# Fitting a nanobody to the helices of a tetratricopeptide repeat protein

A helical surface poses a mixed chemical problem. Its nonpolar side chains offer patches to bury, but they lie among charged groups and backbone oxygens that are costly to strip of water. Here the surface belongs to a tetratricopeptide repeat protein from Cytophagales, and the binder is a nanobody. All structures and effects on binding described below are computed, not measured.

Target sequence: MSNLSRIDLLKQFVKDEPDNPFNLYALALEYQNTDVGQAVRYFDQLLAQHPEYLPTYFHAAALQAELEAIEKAQVIYKAGIELATAQNDQHSLRELKNAYQNFLFENDLED

Starting nanobody: EVQLVESGGGLVQAGGSLRLSCVASGITKLSPNSAWYRQPPGNERDWVATILGSLPLYADSVKGRFTVSRDNAKNTLYLQMNSLEPEDTATYYCWDSANKIWGQGTLVTVSS

Predicted structure:
Amino acid sequence: MSNLSRIDLLKQFVKDEPDNPFNLYALALEYQNTDVGQAVRYFDQLLAQHPEYLPTYFHAAALQAELEAIEKAQVIYKAGIELATAQNDQHSLRELKNAYQNFLFENDLED
Amino acid sequence: EVQLVESGGGLVQAGGSLRLSCVASGITKLSPNSAWYRQPPGNERDWVATILGSLPLYADSVKGRFTVSRDNAKNTLYLQMNSLEPEDTATYYCWDSANKIWGQGTLVTVSS
């Protein structure tokens, strides 16, 4: 299936199920390598309107770091760590903490 | 148990300002993901602003006019609303994602 076909299908899913964050998340992932602006838009919508959807945080922060939006990336990583802690999701917490430490190292930051 | 109480609504002329407060009662840790929504008369509830940690996010219709902030010592979420327009007329609700609770709402009426 072409990238455009998957995006069209996912947009229809968002129209049919507007409260389902997975469809927005899937759209963001489809766009992140082809239309960074759209990817950021969908990740921001997830952060704003579905802040409890934990899968957003790893990918949204990583994309912002790649775009050199360092302050935004740092806030998103830290919020994801707090959410993973609150949800008692040890796997996600470990992954987010590891990504955050690499992010700090790569950007010569201290926390 | 967490309860959220909004205040600060009222009648204001277009171009005016209001500051809304949302106070969480009890020994409650406000979630890092707190938000304001609004429900215009006869319409569905619309997202207005979210504060995620220190990162504010805004709906396009209010960006540049509204400011969301949080005072963790007071367990209070604020919404500073400037340059109000008649289209901002709504009942404003705060939302706390961790506890999945809404406040009772505060009515804002903007007259032309």
């Amino acid at each position: 299936m072409s990238n455009l076909s998957r995006i069209d299908l996912l947009k229809q899913f968002v129209k049919d199920e507007p409260d389902n964050p997975f469809n927005l998340y899937a759209l963001a992932l489809e766009y992140q390598n082809t239309d960074v602006g759209q990817a950021v838009r969908y990740f921001d919508q997830l952060l704003a309107q579905h802040p409890e959807y934990l899968p957003t945080y790893f990918h949204a922060a990583a994309l912002q770091a790649e775009l050199e939006a360092i302050e935004k990336a740092q806030v998103i990583y830290k919020a994801g760590i707090e959410l993973a802690t609150a949800q008692n999701d040890q796997h996600s917490l470990r992954e987010l903490k590891n990504a955050y430490q690499n992010f700090l190292f790569e950007n010569d930051l201290e926390d | 148990e967490v309860q959220l109480v909004e205040s600060g609504g009222g009648l204001v002329q277009a171009g005016g300002s209001l500051r809304l407060s949302c106070v969480a009662s009890g020994i409650t840790k406000l979630s890092p993901n707190s938000a304001w929504y609004r429900q215009p008369p006869g319409n569905e509830r619309d997202w207005v602003a979210t504060i995620l940690g220190s990162l504010p996010l805004y709906a396009d219709s209010v960006k540049g006019r509204f400011t969301v902030s949080r005072d963790n010592a007071k367990n209070t979420l604020y919404l500073q609303m400037n340059s109000l327009e008649p289209e901002d007329t709504a009942t404003y609700y705060c939302w706390d994602s961790a506890n999945k609770i809404w406040g009772q709402g505060t009515l804002v009426t903007v007259s032309s």

Residues are numbered sequentially along each chain, not by an antibody scheme. Every swap is made in the binder, and each candidate is compared with its parent, the best design up to that point.

## 1. L57F

Binder Leu57, in CDR2, rests against Leu47 and Ala48 on a target helix. With phenylalanine there, predicted binding is stronger. The ring keeps both partners and reaches target Asp44, probably covering more of the helix than leucine can. Binder Ser97 also meets the target's loop residues Pro51 and Glu52. This candidate becomes the parent.

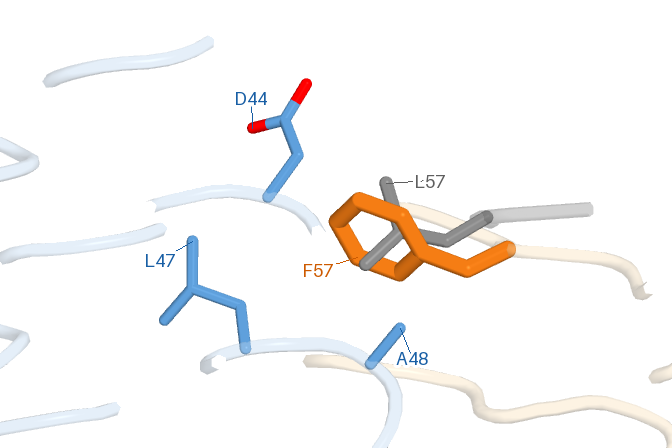
L57F beside target Asp44, Leu47 and Ala48, with the old side chain gray, the new one orange and target residues blue. Here and below, any dashes link polar atoms that lie close in one sampled model; the text follows the consensus of the predictions, so the two can differ.

## 2. T50F/A98F

Binder Thr50, in CDR2, touches target Ala48 and hydrogen-bonds to its backbone, while Ala98 in CDR3 only grazes target Leu83 and Ala86. The double swap is strongly disfavored by the calculation, which finds no reliable placement for the binder. A ring at 50 cannot make that hydrogen bond and may be too bulky, but the two swaps cannot be judged separately. Neither is kept.

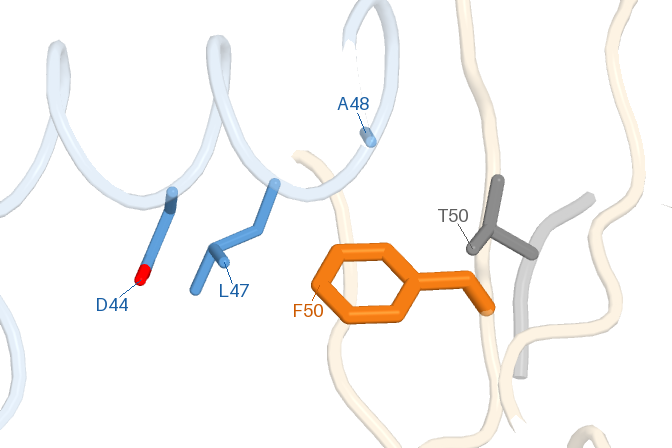
T50F with target Asp44, Leu47 and Ala48.

## 3. P32S

In CDR1, binder Pro32 lies against Ala79 and Glu82 of the target. Serine is predicted to improve binding. It forms a hydrogen bond to Glu82, and plausibly suits an acidic neighbor because it offers a hydroxyl and a backbone NH, both absent from proline. Ser32 is carried forward.

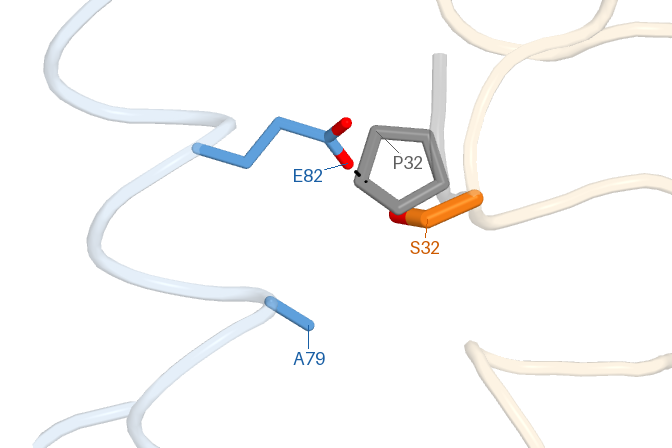
P32S with target Ala79 and Glu82.

## 4. N33L/L55D

Binder Asn33 contacts target Pro51, and binder Leu55 leans on target Lys72 and Val75. Predicted binding is weaker for the pair, and the binder shifts position.

Leu33 adds target Tyr57 and Ala79, but Asp55 hardly reaches Lys72 and forms no salt bridge. Binder Ser32 and Leu52 move toward target Val75, giving up the Glu82 hydrogen bond and the Ala79 contact respectively, and binder Phe57 leaves target Leu47. Either added bulk at 33 or lost nonpolar surface at 55 could be responsible. The parent stands.

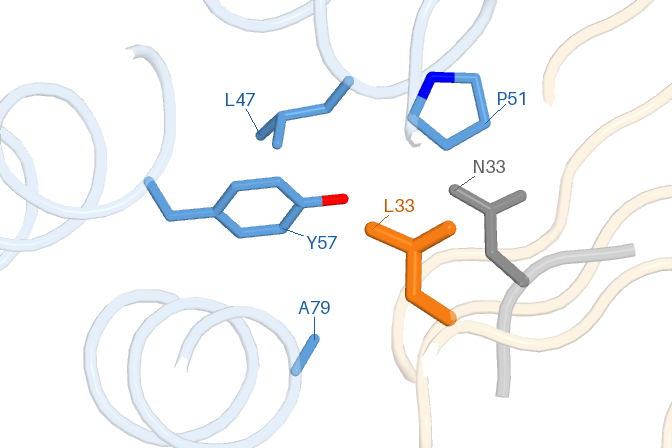
N33L with target Leu47, Pro51, Tyr57 and Ala79.

## 5. F57G

Binder Phe57 spans target Asp44, Leu47 and Ala48. Glycine is predicted to impair binding severely, and the model no longer settles on a trustworthy complex. Removing the side chain presumably takes away a major anchor and may also loosen the backbone. Phe57 stays.

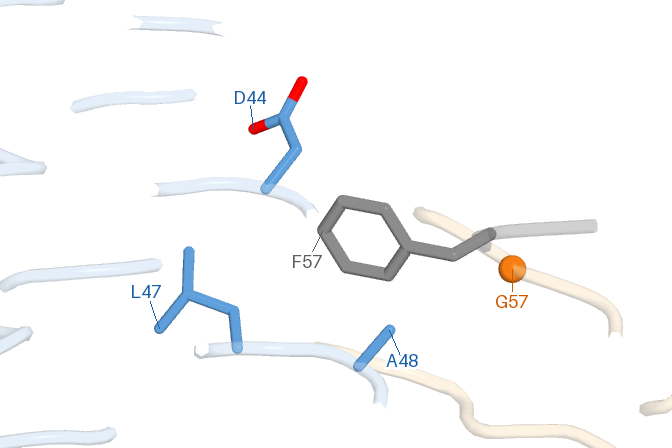
F57G with target Asp44, Leu47 and Ala48.

## 6. F57M

Methionine now replaces the same ring over target Asp44, Leu47 and Ala48. This swap is predicted to diminish binding. Met57 holds Leu47 and Ala48 but, like the original leucine, misses Asp44. New contacts from binder Leu52 to target Val75 and Ile76 do not compensate. Nonpolar character alone seems less useful here than a broad, rigid face, and the swap is dropped.

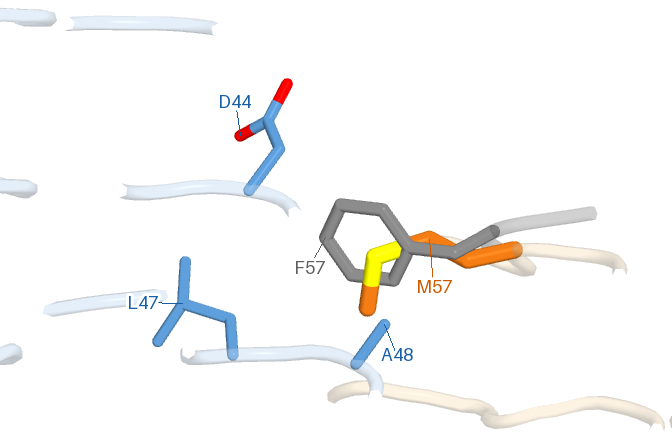
F57M with target Asp44, Leu47 and Ala48.

## 7. L55I/S97A

Binder Leu55 touches target Lys72 and Val75, and Ser97 in CDR3 touches target Pro51. The calculation favors the combination. Both new residues retain their partners, and binder Ser32 gains contact with target Ala79. Alanine may suit the nonpolar proline ring better than serine, or isoleucine may fit more snugly, but the contacts do not distinguish these explanations. Both swaps enter the parent.

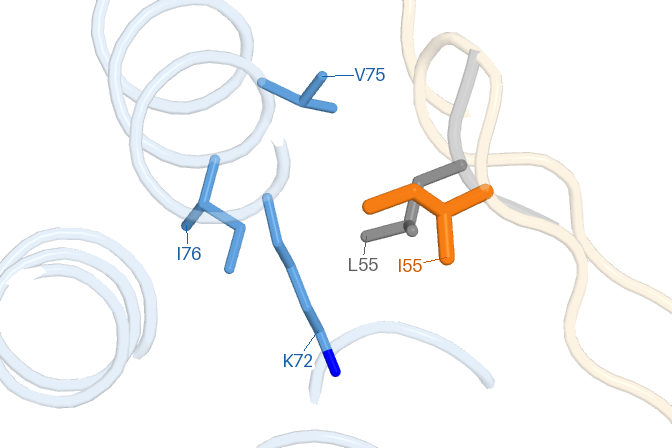
L55I with target Lys72, Val75 and Ile76.

## 8. F57E

Glutamate takes the place of binder Phe57, which covers target Asp44, Leu47 and Ala48. The result is weaker predicted binding. Glu57 keeps only the Ala48 contact and brings its negative charge close to Asp44, so repulsion probably compounds the loss of packing. Binder Ser32 also loses its hydrogen bond to target Glu82. The parent is unchanged.

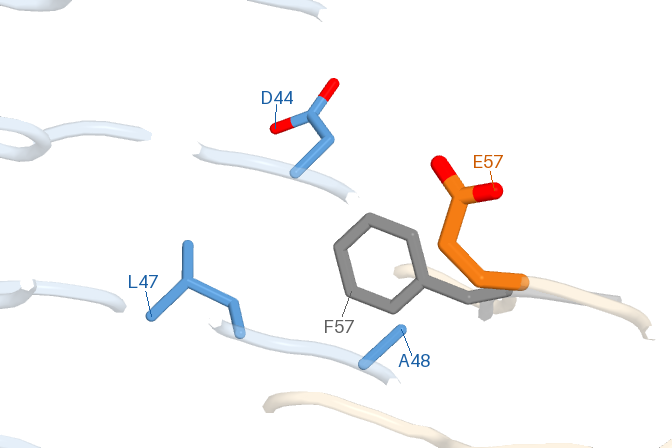
F57E with target Asp44, Leu47 and Ala48.

## 9. N33P

In the current parent, binder Asn33 touches target Pro51 and hydrogen-bonds to target Tyr57 and the backbone of target Leu47. Proline is predicted to boost binding.

The contacts do not explain this. Pro33 only brushes Pro51 and Tyr57, and a hydrogen bond from binder Ser32 to target Glu82 is lost as well. Proline may hold CDR1 in a useful shape, or spare the cost of burying an amide. Pro33 is carried forward.

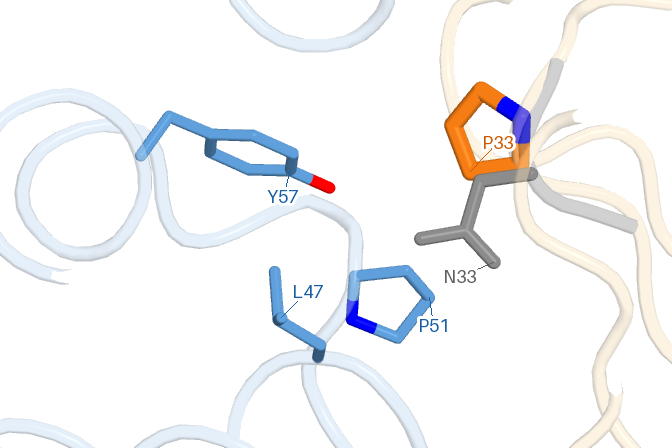
N33P with target Leu47, Pro51 and Tyr57.

## 10. L30R

Binder Leu30, in CDR1, makes only glancing contact with target Glu82. Arginine leaves predicted binding essentially unchanged. Despite its complementary charge, it comes no more firmly into contact with Glu82, perhaps because this position faces mostly solvent. Leu30 is retained.

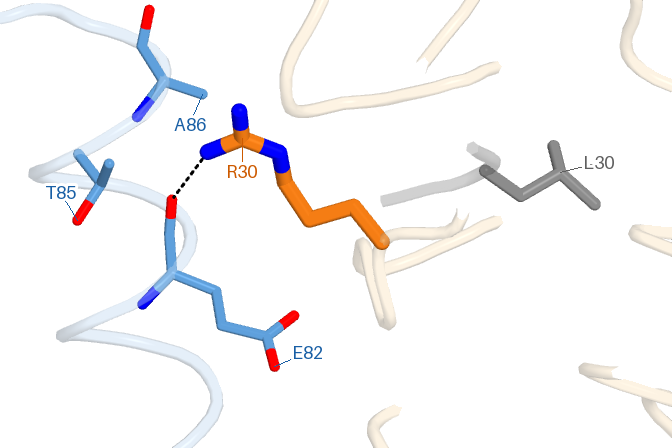
L30R with target Glu82, Thr85 and Ala86, the old binder laid onto the new pose.

## 11. T50I

Binder Thr50 sits against target Ala48, hydrogen-bonded to its backbone. With isoleucine alone in its place, predicted binding is far weaker. Ile50 still touches Ala48 and adds target Pro51, but the hydrogen bond is gone. Both residues are β-branched, so the likely cause is the missing hydroxyl, the extra bulk or both, which would also fit candidate 2. Thr50 stays.

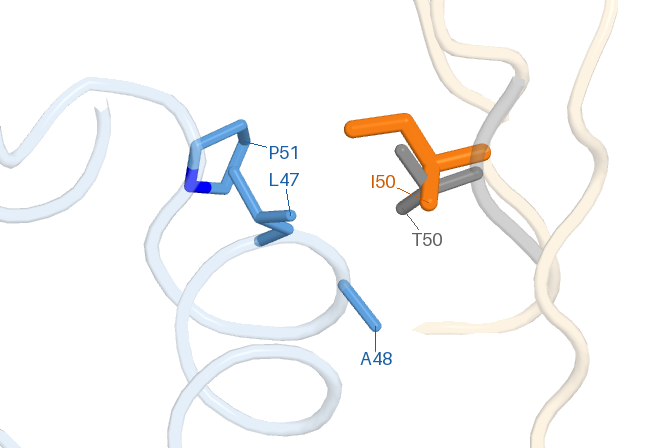
T50I with target Leu47, Ala48 and Pro51.

## 12. S54K

Binder Ser54, in CDR2, skims target Val75. The calculation is indifferent to lysine here. The longer chain approaches target Glu71 only loosely, and an exposed, water-screened charge would be expected to add little. The swap is not adopted.

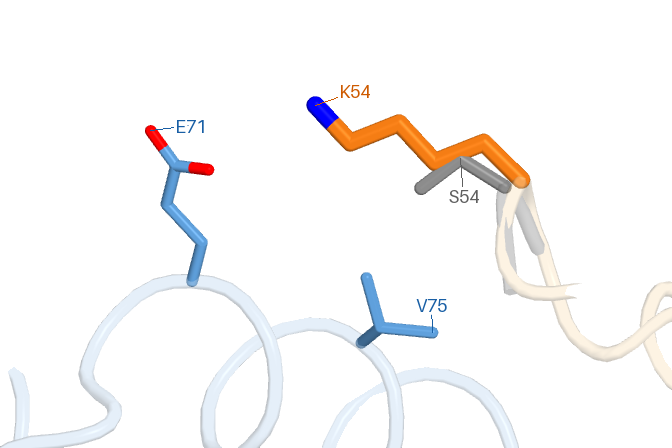
S54K with target Glu71 and Val75.

## 13. I55L

Binder Ile55, against target Lys72 and Val75, reverts to leucine. Predicted binding is about the same. Leu55 keeps Lys72 but lets go of Val75, so branching seems to matter little. This hints that S97A supplied the gain in candidate 7, although Pro33 has since changed the background. Ile55 remains.

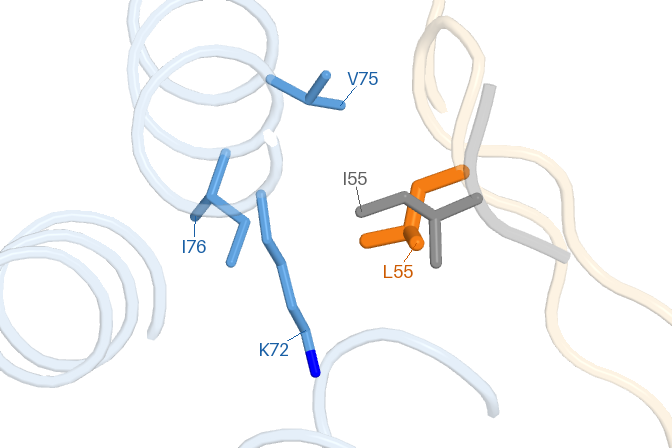
I55L with target Lys72, Val75 and Ile76.

## 14. S54E

Glutamate replaces binder Ser54 at the fringe of target Val75. The swap is neither favored nor disfavored by the calculation, and Glu54 is just as loosely engaged with Val75. Tolerance of either charge suggests that this position lies outside the working interface. The parent keeps serine.

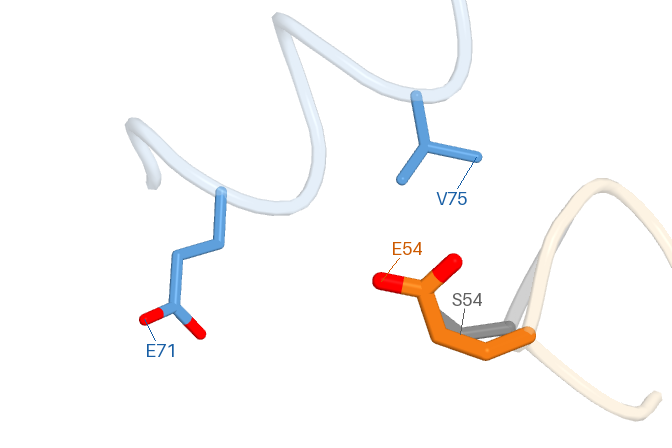
S54E with target Glu71 and Val75.

## 15. L52I/I55L

In CDR2, binder Leu52 bridges target Leu47, Val75 and Ala79, while Ile55 meets target Lys72 and Val75. Exchanging the two isomers has no appreciable effect on predicted binding. Ile52 keeps only Leu47, whereas Leu55 extends to target Ile76 and binder Thr50 gains target Pro51. The nonpolar contact appears to be redistributed, and neither swap is taken up.

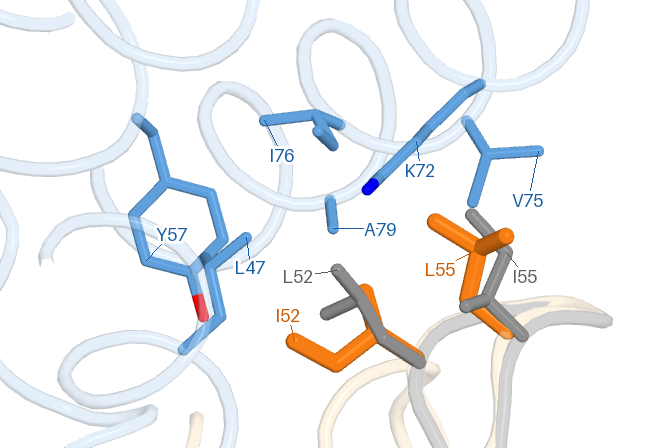
L52I/I55L with target Leu47, Tyr57, Lys72, Val75, Ile76 and Ala79.

## 16. F57W

Tryptophan replaces binder Phe57 over target Asp44, Leu47 and Ala48. Predicted binding holds level. The indole meets the same residues, suggesting that a phenyl ring already covers the useful surface. Elsewhere, binder Ala98 gains target Leu83 while binder Ser32 loses target Ala79. Phe57 is retained.

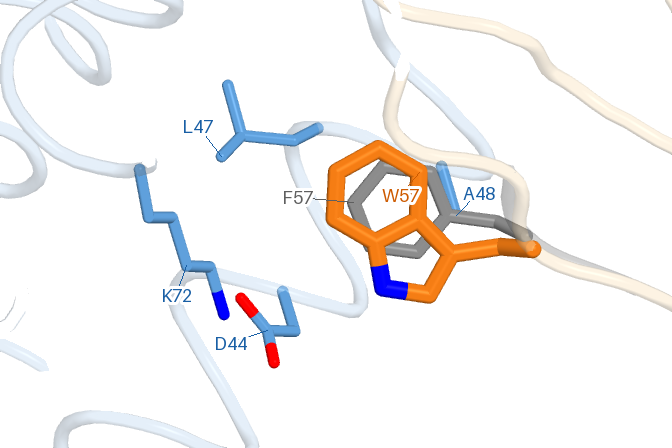
F57W with target Asp44, Leu47 and Ala48.

## The resulting design

The best design is candidate 9, which carries P32S/N33P/L55I/L57F/S97A. Its predicted binding is far stronger than that of the starting nanobody, and its interface is modelled with confidence.

Final nanobody: EVQLVESGGGLVQAGGSLRLSCVASGITKLSSPSAWYRQPPGNERDWVATILGSIPFYADSVKGRFTVSRDNAKNTLYLQMNSLEPEDTATYYCWDAANKIWGQGTLVTVSS

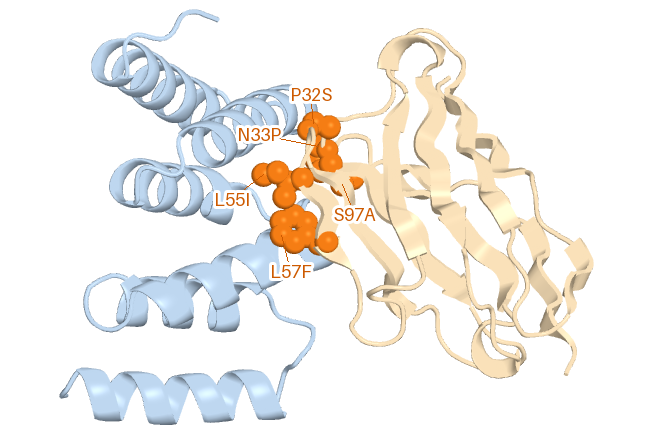
The whole final complex, with the target pale blue, the binder pale orange and the side chains that differ from the start as orange spheres.

## What this target asks of a binder

The predictions favor a binder centered on the target helix bearing Asp44, Leu47 and Ala48. Binder position 57 does best with an aromatic ring, either phenylalanine or tryptophan, and position 50 with a threonine that hydrogen-bonds to the Ala48 backbone. Binder Trp47, a framework residue never varied here, also bonds to that backbone and touches target Gln49.

Around this center, leucine or isoleucine at binder positions 52 and 55 covers target Leu47, Lys72 and Val75. In CDR1 the predictions favor proline at 33 and serine at 32, which in the final model touches target Ala79 and hydrogen-bonds through its backbone to target Glu82. In CDR3, Ala97 and Lys100 meet the target's Pro51 and Glu52, though neither is tested alone.

The calculation disfavors a larger nonpolar residue at binder position 50, and glycine, an aliphatic chain or a negative charge at 57. The charges tried at the peripheral positions 30 and 54 bring no predicted benefit.